Sequence variants of a minibinder against an X2-like carbohydrate binding domain-containing protein

The target was an X2-like carbohydrate binding domain-containing protein from Cloacibacillus, of which the sequence used may represent a single domain. The binding site comprised short helical segments, neighbouring loops and a lysine on a strand. All structures and binding effects described here were predicted by a model, and experiments might show something different.

Target sequence: MPKKILLTVSPEAATFSKASPADVVLTVSASSAVTALKIGGTAVNSSNYTISGGELTITGDYLATLTNGEKTFTVETGDGLNATVKVTVSD

Starting binder, 91 residues: MIELRVSKAQVARILRALVRRYREEGVISRNQEINPIIRDEPGRLIIGIFGVRLEYEDGRLRVLFIPEPGVEDPRIRERIRRVVEEVLREV

Backbone model:
């Protein structure tokens, strides 16, 4: 049987407010393990997100250190698939 | 090493203030994103940012200045120390 290869991340857009900080939680459905989370091509330290039970959680404490604006996060998997999610960081 | 009595919520505010001041004081560029280590464990919080480690436990925050690539220049190290001391004074 051919291997079914997929990666989905939902929602594809989220917001984060520094005035009311909260973790950003995304649903990840993937045929292979998530191997990295990147922001603009740079690997996010693994202490700043967790993967559990099909959920990717990016911590609010980390998000609060980012500059304001739209951030493009890339979820990478062991079979080479990538998916993006846009997180808009504001005051 | 600096040590003070604070709450865990104050440590999160210290982190955000340090990152803001790092950009304002030219420790990092104004558009540079920090990739911190933030390990939030029961009863303990460890934060690693450029040239500094914050260790929180039992209401005590310990601030350590860490030698690492990019912070061996004495002028950068002095700037980091000044910013840290100013931020801690404001808590």
């Amino acid at each position: 049987m051919p291997k079914k290869i997929l990666l989905t991340v939902s929602p594809e857009a989220a917001t984060f407010s520094k005035a009311s900080p909260a973790d950003v939680v995304l649903t990840v459905s993937a045929s292979s393990a998530v191997t990295a989370l990147k922001i603009g091509g740079t690997a996010v330290n693994s202490s700043n997100y967790t993967i559990s039970g099909g959920e990717l959680t990016i911590t609010g404490d980390y998000l609060a250190t980012l500059t304001n604006g739209e951030k493009t996060f890339t979820v990478e998997t062991g079979d080479g698939l990538n998916a993006t999610v846009k997180v808009t960081v504001s005051d | 090493m600096i040590e003070l009595r604070v709450s865990k919520a104050q440590v999160a505010r210290i982190l955000r203030a340090l990152v803001r001041r790092y950009r304002e004081e030219g420790v990092i560029s104004r558009n540079q994103e920090i990739n911190p280590i933030i390990r939030d464990e029961p009863g303990r919080l460890i934060i690693g940012i450029f040239g500094v480690r914050l260790e929180y436990e039992d209401g005590r925050l310990r601030v350590l200045f860490i030698p690492e690539p990019g912070v061996e220049d004495p002028r950068i190290r002095e700037r980091i120390r000044r910013v840290v001391e100013e931020v801690l004074r404001e808590v």

The binder faced the site with its first helix, a loop and its second strand. Each round applied mutations to the baseline, meaning the best design up to that point, and compared the variant against it.

1. V19S replaced Val19 in the binder's first helix, which rested against target Thr65. Predicted affinity decreased sharply, and the starting design remained the baseline. The variant could not be placed reliably on the target. Serine is smaller and more polar than valine, and probably could not supply the same nonpolar contact with the threonine.

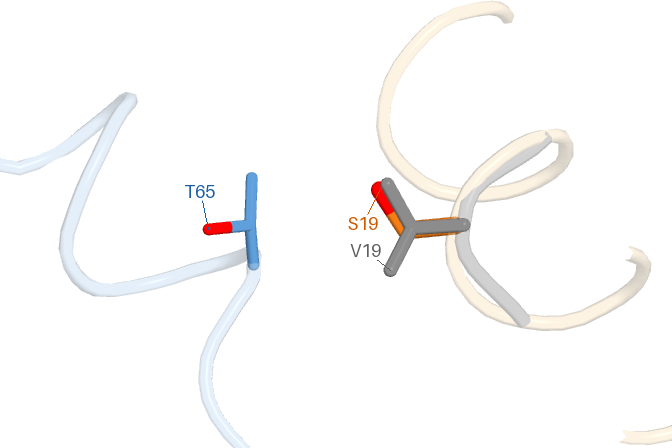
V19S overlaid on the earlier pose near target Thr65, with the old side chain in gray, the new one in orange and target residues in blue. Throughout, dashed lines are the polar contacts of just the one model drawn; the text counts only contacts that most of the models share.

2. E33L altered binder loop residue Glu33, which lay against target Leu66 and Thr67, hydrogen-bonded to the backbone and side chain of Thr67, and formed a salt bridge with target Lys71. The variant ranked far lower and was discarded. No dependable binding arrangement emerged, plausibly because a leucine side chain can neither accept hydrogen bonds nor pair with a positive charge.

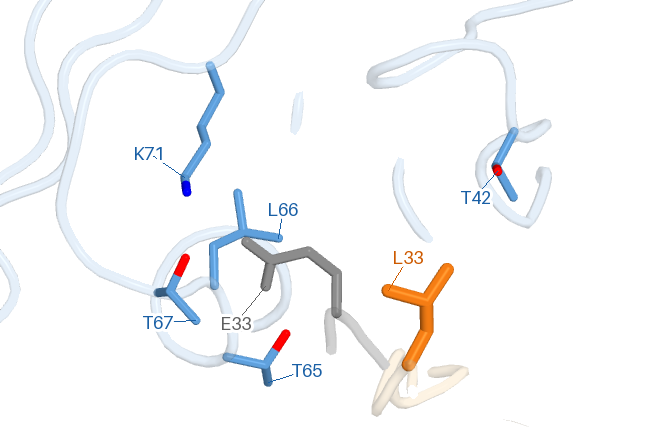
E33L overlaid on the earlier pose, with target Leu66, Thr67 and Lys71.

3. E33D shortened the same binder glutamate, the partner of target Leu66, Thr67 and Lys71, by one methylene group. Predicted affinity increased, and Asp33 entered the baseline. Aspartate preserved the packing, hydrogen bonds and salt bridge, so the contacts alone did not explain the gain. A shorter side chain may lose less freedom of motion when its carboxylate is fixed at the interface.

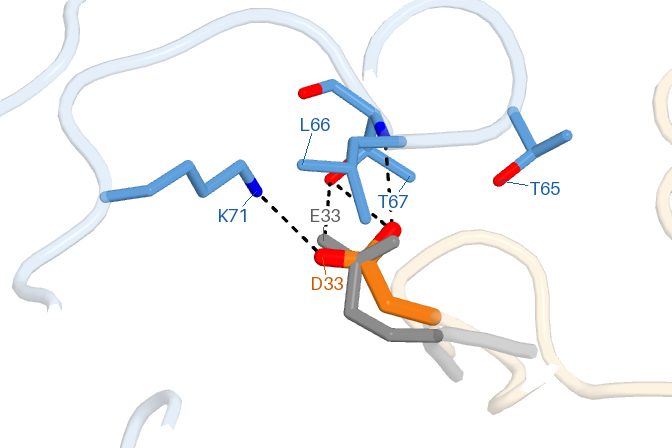
E33D beside target Thr65, Leu66, Thr67 and Lys71.

4. R30Q and N35L were made together in the binder loop. Arg30 only grazed target Thr67, whereas Asn35 lay against target Val44 and Asn45 and hydrogen-bonded to Asn45 and the backbone of target Ala43. The pair was predicted to be very harmful and was not kept. The bound geometry became uncertain. Loss of the asparagine amide was a plausible cause, although neither mutation was tested alone.

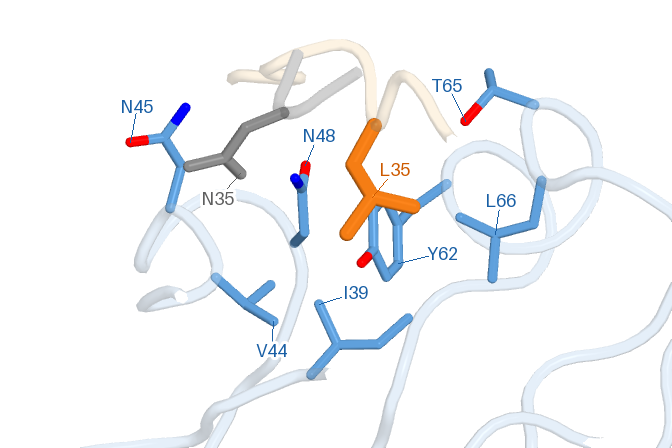
N35L superimposed on the earlier pose, among target residues including Val44, Asn45, Asn48 and Tyr62.

5. R39I changed Arg39 in the binder's second strand, which made only marginal contact with target Ser47. The mutation was predicted to be harmless but offered no clear gain, so arginine stayed. Isoleucine touched Ser47 just as lightly, suggesting that neither side chain contributed much to the interface.

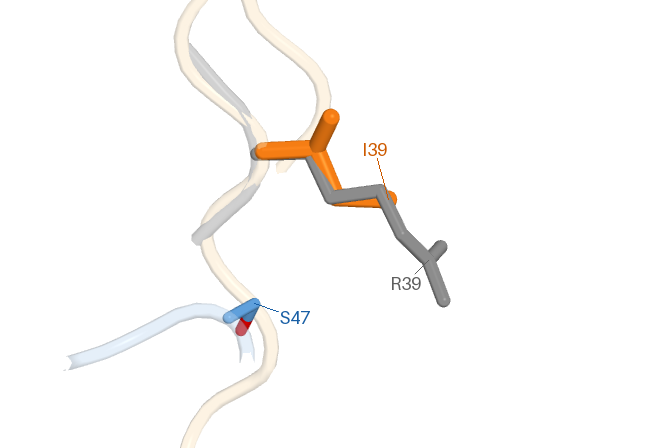
R39I next to target Ser47.

6. I38M replaced the adjacent binder residue, Ile38, whose side chain sat against target Asp61 and Tyr62 while its backbone hydrogen-bonded to target Ser47. A large decrease in predicted affinity followed, leaving the baseline unchanged. The new contacts could not be assigned with confidence. Methionine is also hydrophobic, but its flexible, unbranched chain may have fitted this surface and supported the strand less well.

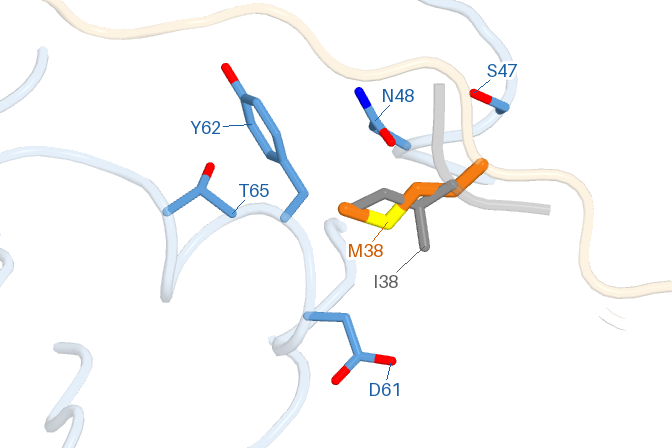
I38M with target Ser47, Asn48, Asp61, Tyr62 and Thr65.

7. N31L and I38L combined a mutation of binder loop residue Asn31, which brushed target Thr67, with another substitution of the isoleucine facing target Asp61 and Tyr62. This design ranked far lower, and both mutations were dropped. It yielded no trustworthy complex. Leucine, like methionine, lacks the beta branch of isoleucine, so the result was consistent with a shape requirement at position 38, but an effect of N31L could not be excluded.

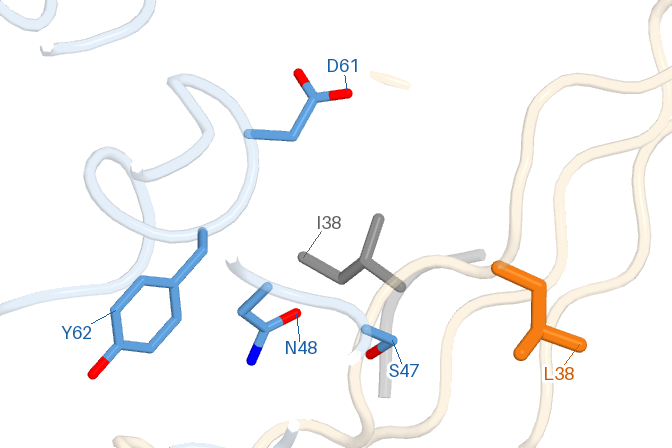
I38L overlaid on the earlier pose, with target Ser47, Asn48, Asp61 and Tyr62.

8. D33K reversed the charge of binder Asp33, which hydrogen-bonded to target Thr67 and paired with target Lys71. Predicted affinity decreased steeply, and aspartate was retained. The binder's position on the target was unresolved. Lysine presumably removed the hydrogen-bond acceptors and brought a like charge near Lys71. Together with the leucine variant, this pointed to a preference for a carboxylate.

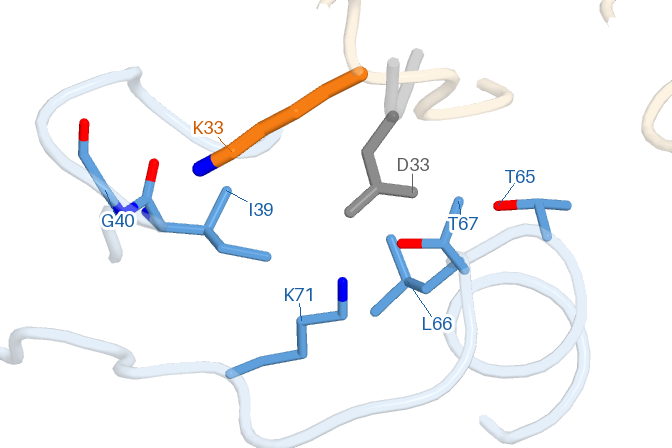
D33K superimposed on the earlier pose near target Leu66, Thr67 and Lys71.

9. A12R and R30P altered two lightly engaged binder residues, Ala12 in the first helix near target Asp61 and Arg30 in the loop near target Thr67. The combination was predicted to be helpful, and both mutations were carried forward. Arg12 lay against Asp61 and formed a salt bridge with it, while Pro30 still only skimmed Thr67. The new charge pair may have contributed, as may stiffening of the loop by proline, but their effects were not separated.

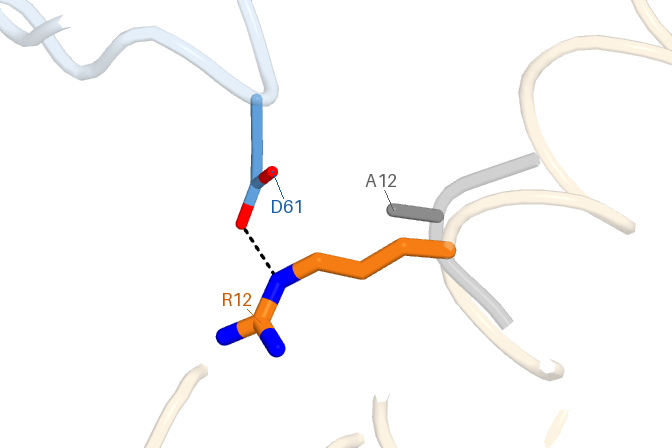
A12R beside target Asp61.

10. V19R put arginine in place of binder Val19, the helix residue in contact with target Thr65. The variant ranked far below the baseline and was set aside. No convincing bound orientation was obtained. A long, charged side chain was probably hard to accommodate here, and the serine and arginine results together suggested a need for a compact nonpolar residue.

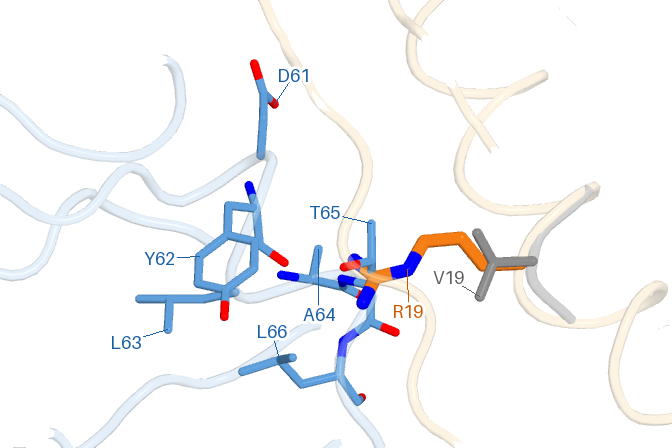
V19R overlaid on the earlier pose, with target residues Asp61 through Leu66.

11. R23K exchanged Arg23 in the binder's first helix, which donated a hydrogen bond to the backbone of target Thr65 and leaned on target Thr67. Predicted affinity decreased, so arginine was kept. Lys23 made only glancing contact with target Thr65, Leu66 and Thr67, and binder Asn35 lost its packing against target Val44. Positive charge alone appeared insufficient, perhaps because the backbone hydrogen bond depended on the reach and geometry of arginine's guanidinium group.

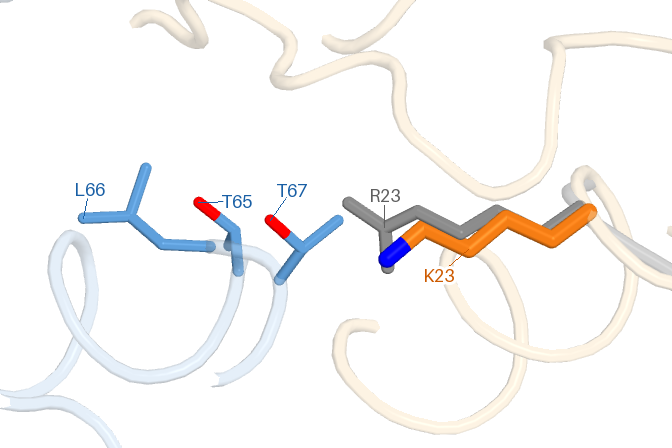
R23K with target Thr65, Leu66 and Thr67.

12. R12K applied the same exchange to binder Arg12, which contacted target Asp61 and formed a salt bridge with it. The variant ranked higher and became the baseline. Lys12 maintained both the packing and the charge pairing, so the contacts gave no evident reason for the difference. Lysine may simply have suited the spacing between the helix and the aspartate better.

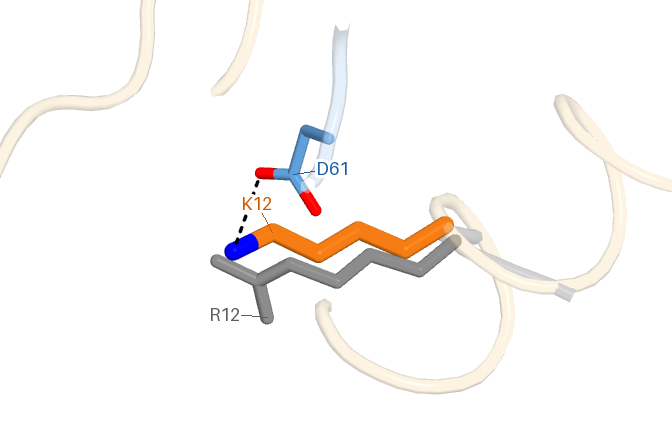
R12K next to target Asp61.

13. L15S replaced Leu15 in the binder's first helix, which met target Thr65 one helical turn from binder Val19. The mutation was predicted to be strongly harmful and was not adopted. The modelled complex was too uncertain to interpret. As at position 19, serine probably removed part of the hydrophobic surface that covered the threonine.

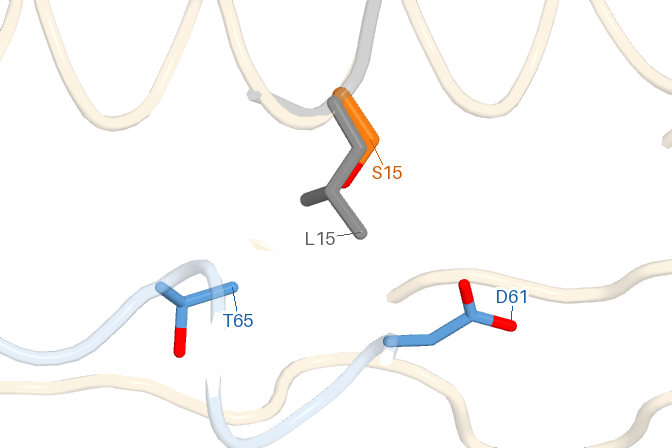
L15S superimposed on the earlier pose, with target Asp61 and Thr65.

14. R39P introduced proline at binder Arg39, the strand residue that lightly touched target Ser47. Predicted affinity decreased greatly, and the baseline stood. The variant had no well-defined placement on the target. Because isoleucine had been tolerated here, the likely cause lay in the backbone. Proline lacks an amide hydrogen and restricts backbone angles, which could have distorted the strand carrying binder Ile38.

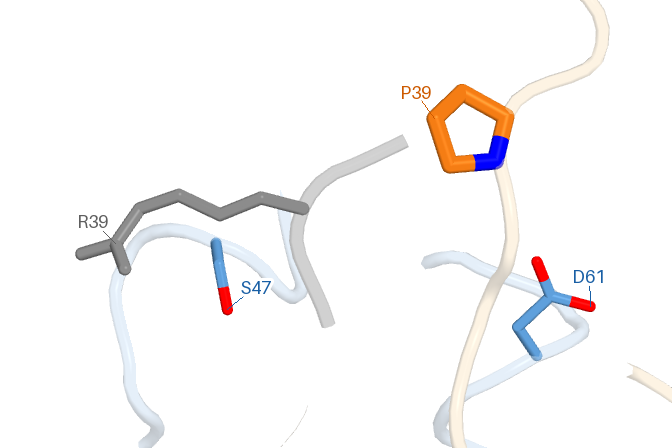
R39P overlaid on the earlier pose near target Ser47 and Asp61.

15. K12D and D33T changed binder Lys12, the salt-bridge partner of target Asp61, and binder Asp33, which engaged target Leu66, Thr67 and Lys71. The double mutant ranked far lower, and neither mutation was retained. No reliable interface was modelled. Asp12 would be expected to repel Asp61, and neutral Thr33 could not form a salt bridge with Lys71, so either or both could have been responsible.

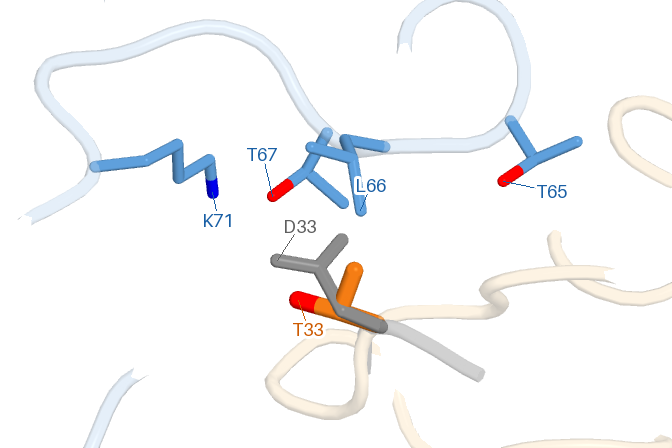
D33T superimposed on the earlier pose, with target Thr65, Leu66, Thr67 and Lys71.

16. R23G removed the side chain of binder Arg23, which reached the backbone of target Thr65 and lay against target Thr67. The decrease in predicted affinity was large, and Arg23 remained. Gly23 made no persistent contact with the target, and binder Asp33 lost its packing against Thr67. Glycine may also have weakened the helix. Since both substitutions at position 23 cost a loop contact, arginine probably helped to seat the neighbouring interface as well.

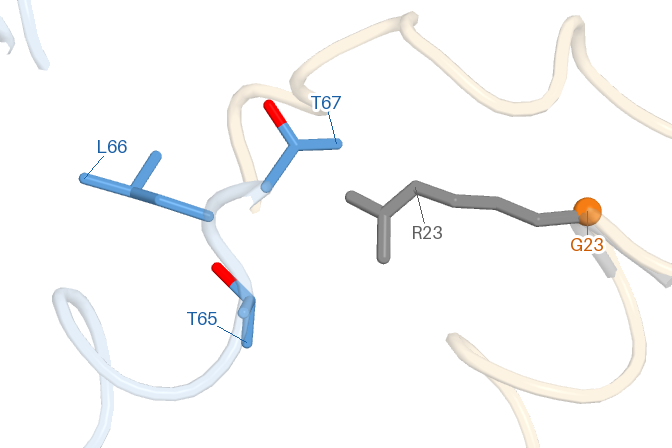
R23G beside target Thr65, Leu66 and Thr67.

The best design of the series was the baseline established in round 12. It differed from the starting binder by A12K, R30P and E33D, and ranked far higher in predicted affinity.

Final binder: MIELRVSKAQVKRILRALVRRYREEGVISPNQDINPIIRDEPGRLIIGIFGVRLEYEDGRLRVLFIPEPGVEDPRIRERIRRVVEEVLREV

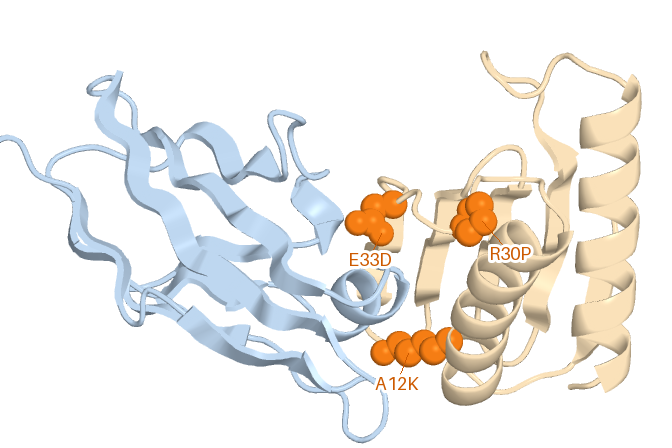
The whole final complex, with the target in pale blue, the binder in pale orange and side chains that differ from the start as orange spheres.

Overall, the predictions favored a binder that covered target Thr65 with nonpolar side chains and matched the charges around it. In the binder's first helix, this meant Leu15 and a compact Val19 against that threonine, Arg23 reaching its backbone, and a positive residue at position 12 opposite target Asp61, with lysine preferred to arginine. In the binder loop, they favored a carboxylate at position 33 for target Thr67 and Lys71, with aspartate ahead of glutamate. Binder Asn35 supplied hydrogen bonds to target Ala43 and Asn45, although its importance, like that of binder Pro30, was examined only in paired mutations. In the strand, beta-branched Ile38 was preferred against target Asp61 and Tyr62. Binder Arg16 and Pro36 also contacted the target, and binder Asp40 remained near the like charge of target Asp61, but these positions were never varied.

The predictions argued against serine at binder position 15 or 19, a bulky charged residue at 19, a shorter side chain at 23, and a nonpolar or positive residue at 33. Even a seemingly conservative hydrophobic exchange was disfavored at position 38. Position 39 accepted either arginine or isoleucine, but proline there was predicted to be very harmful despite the position's slight contact with the target.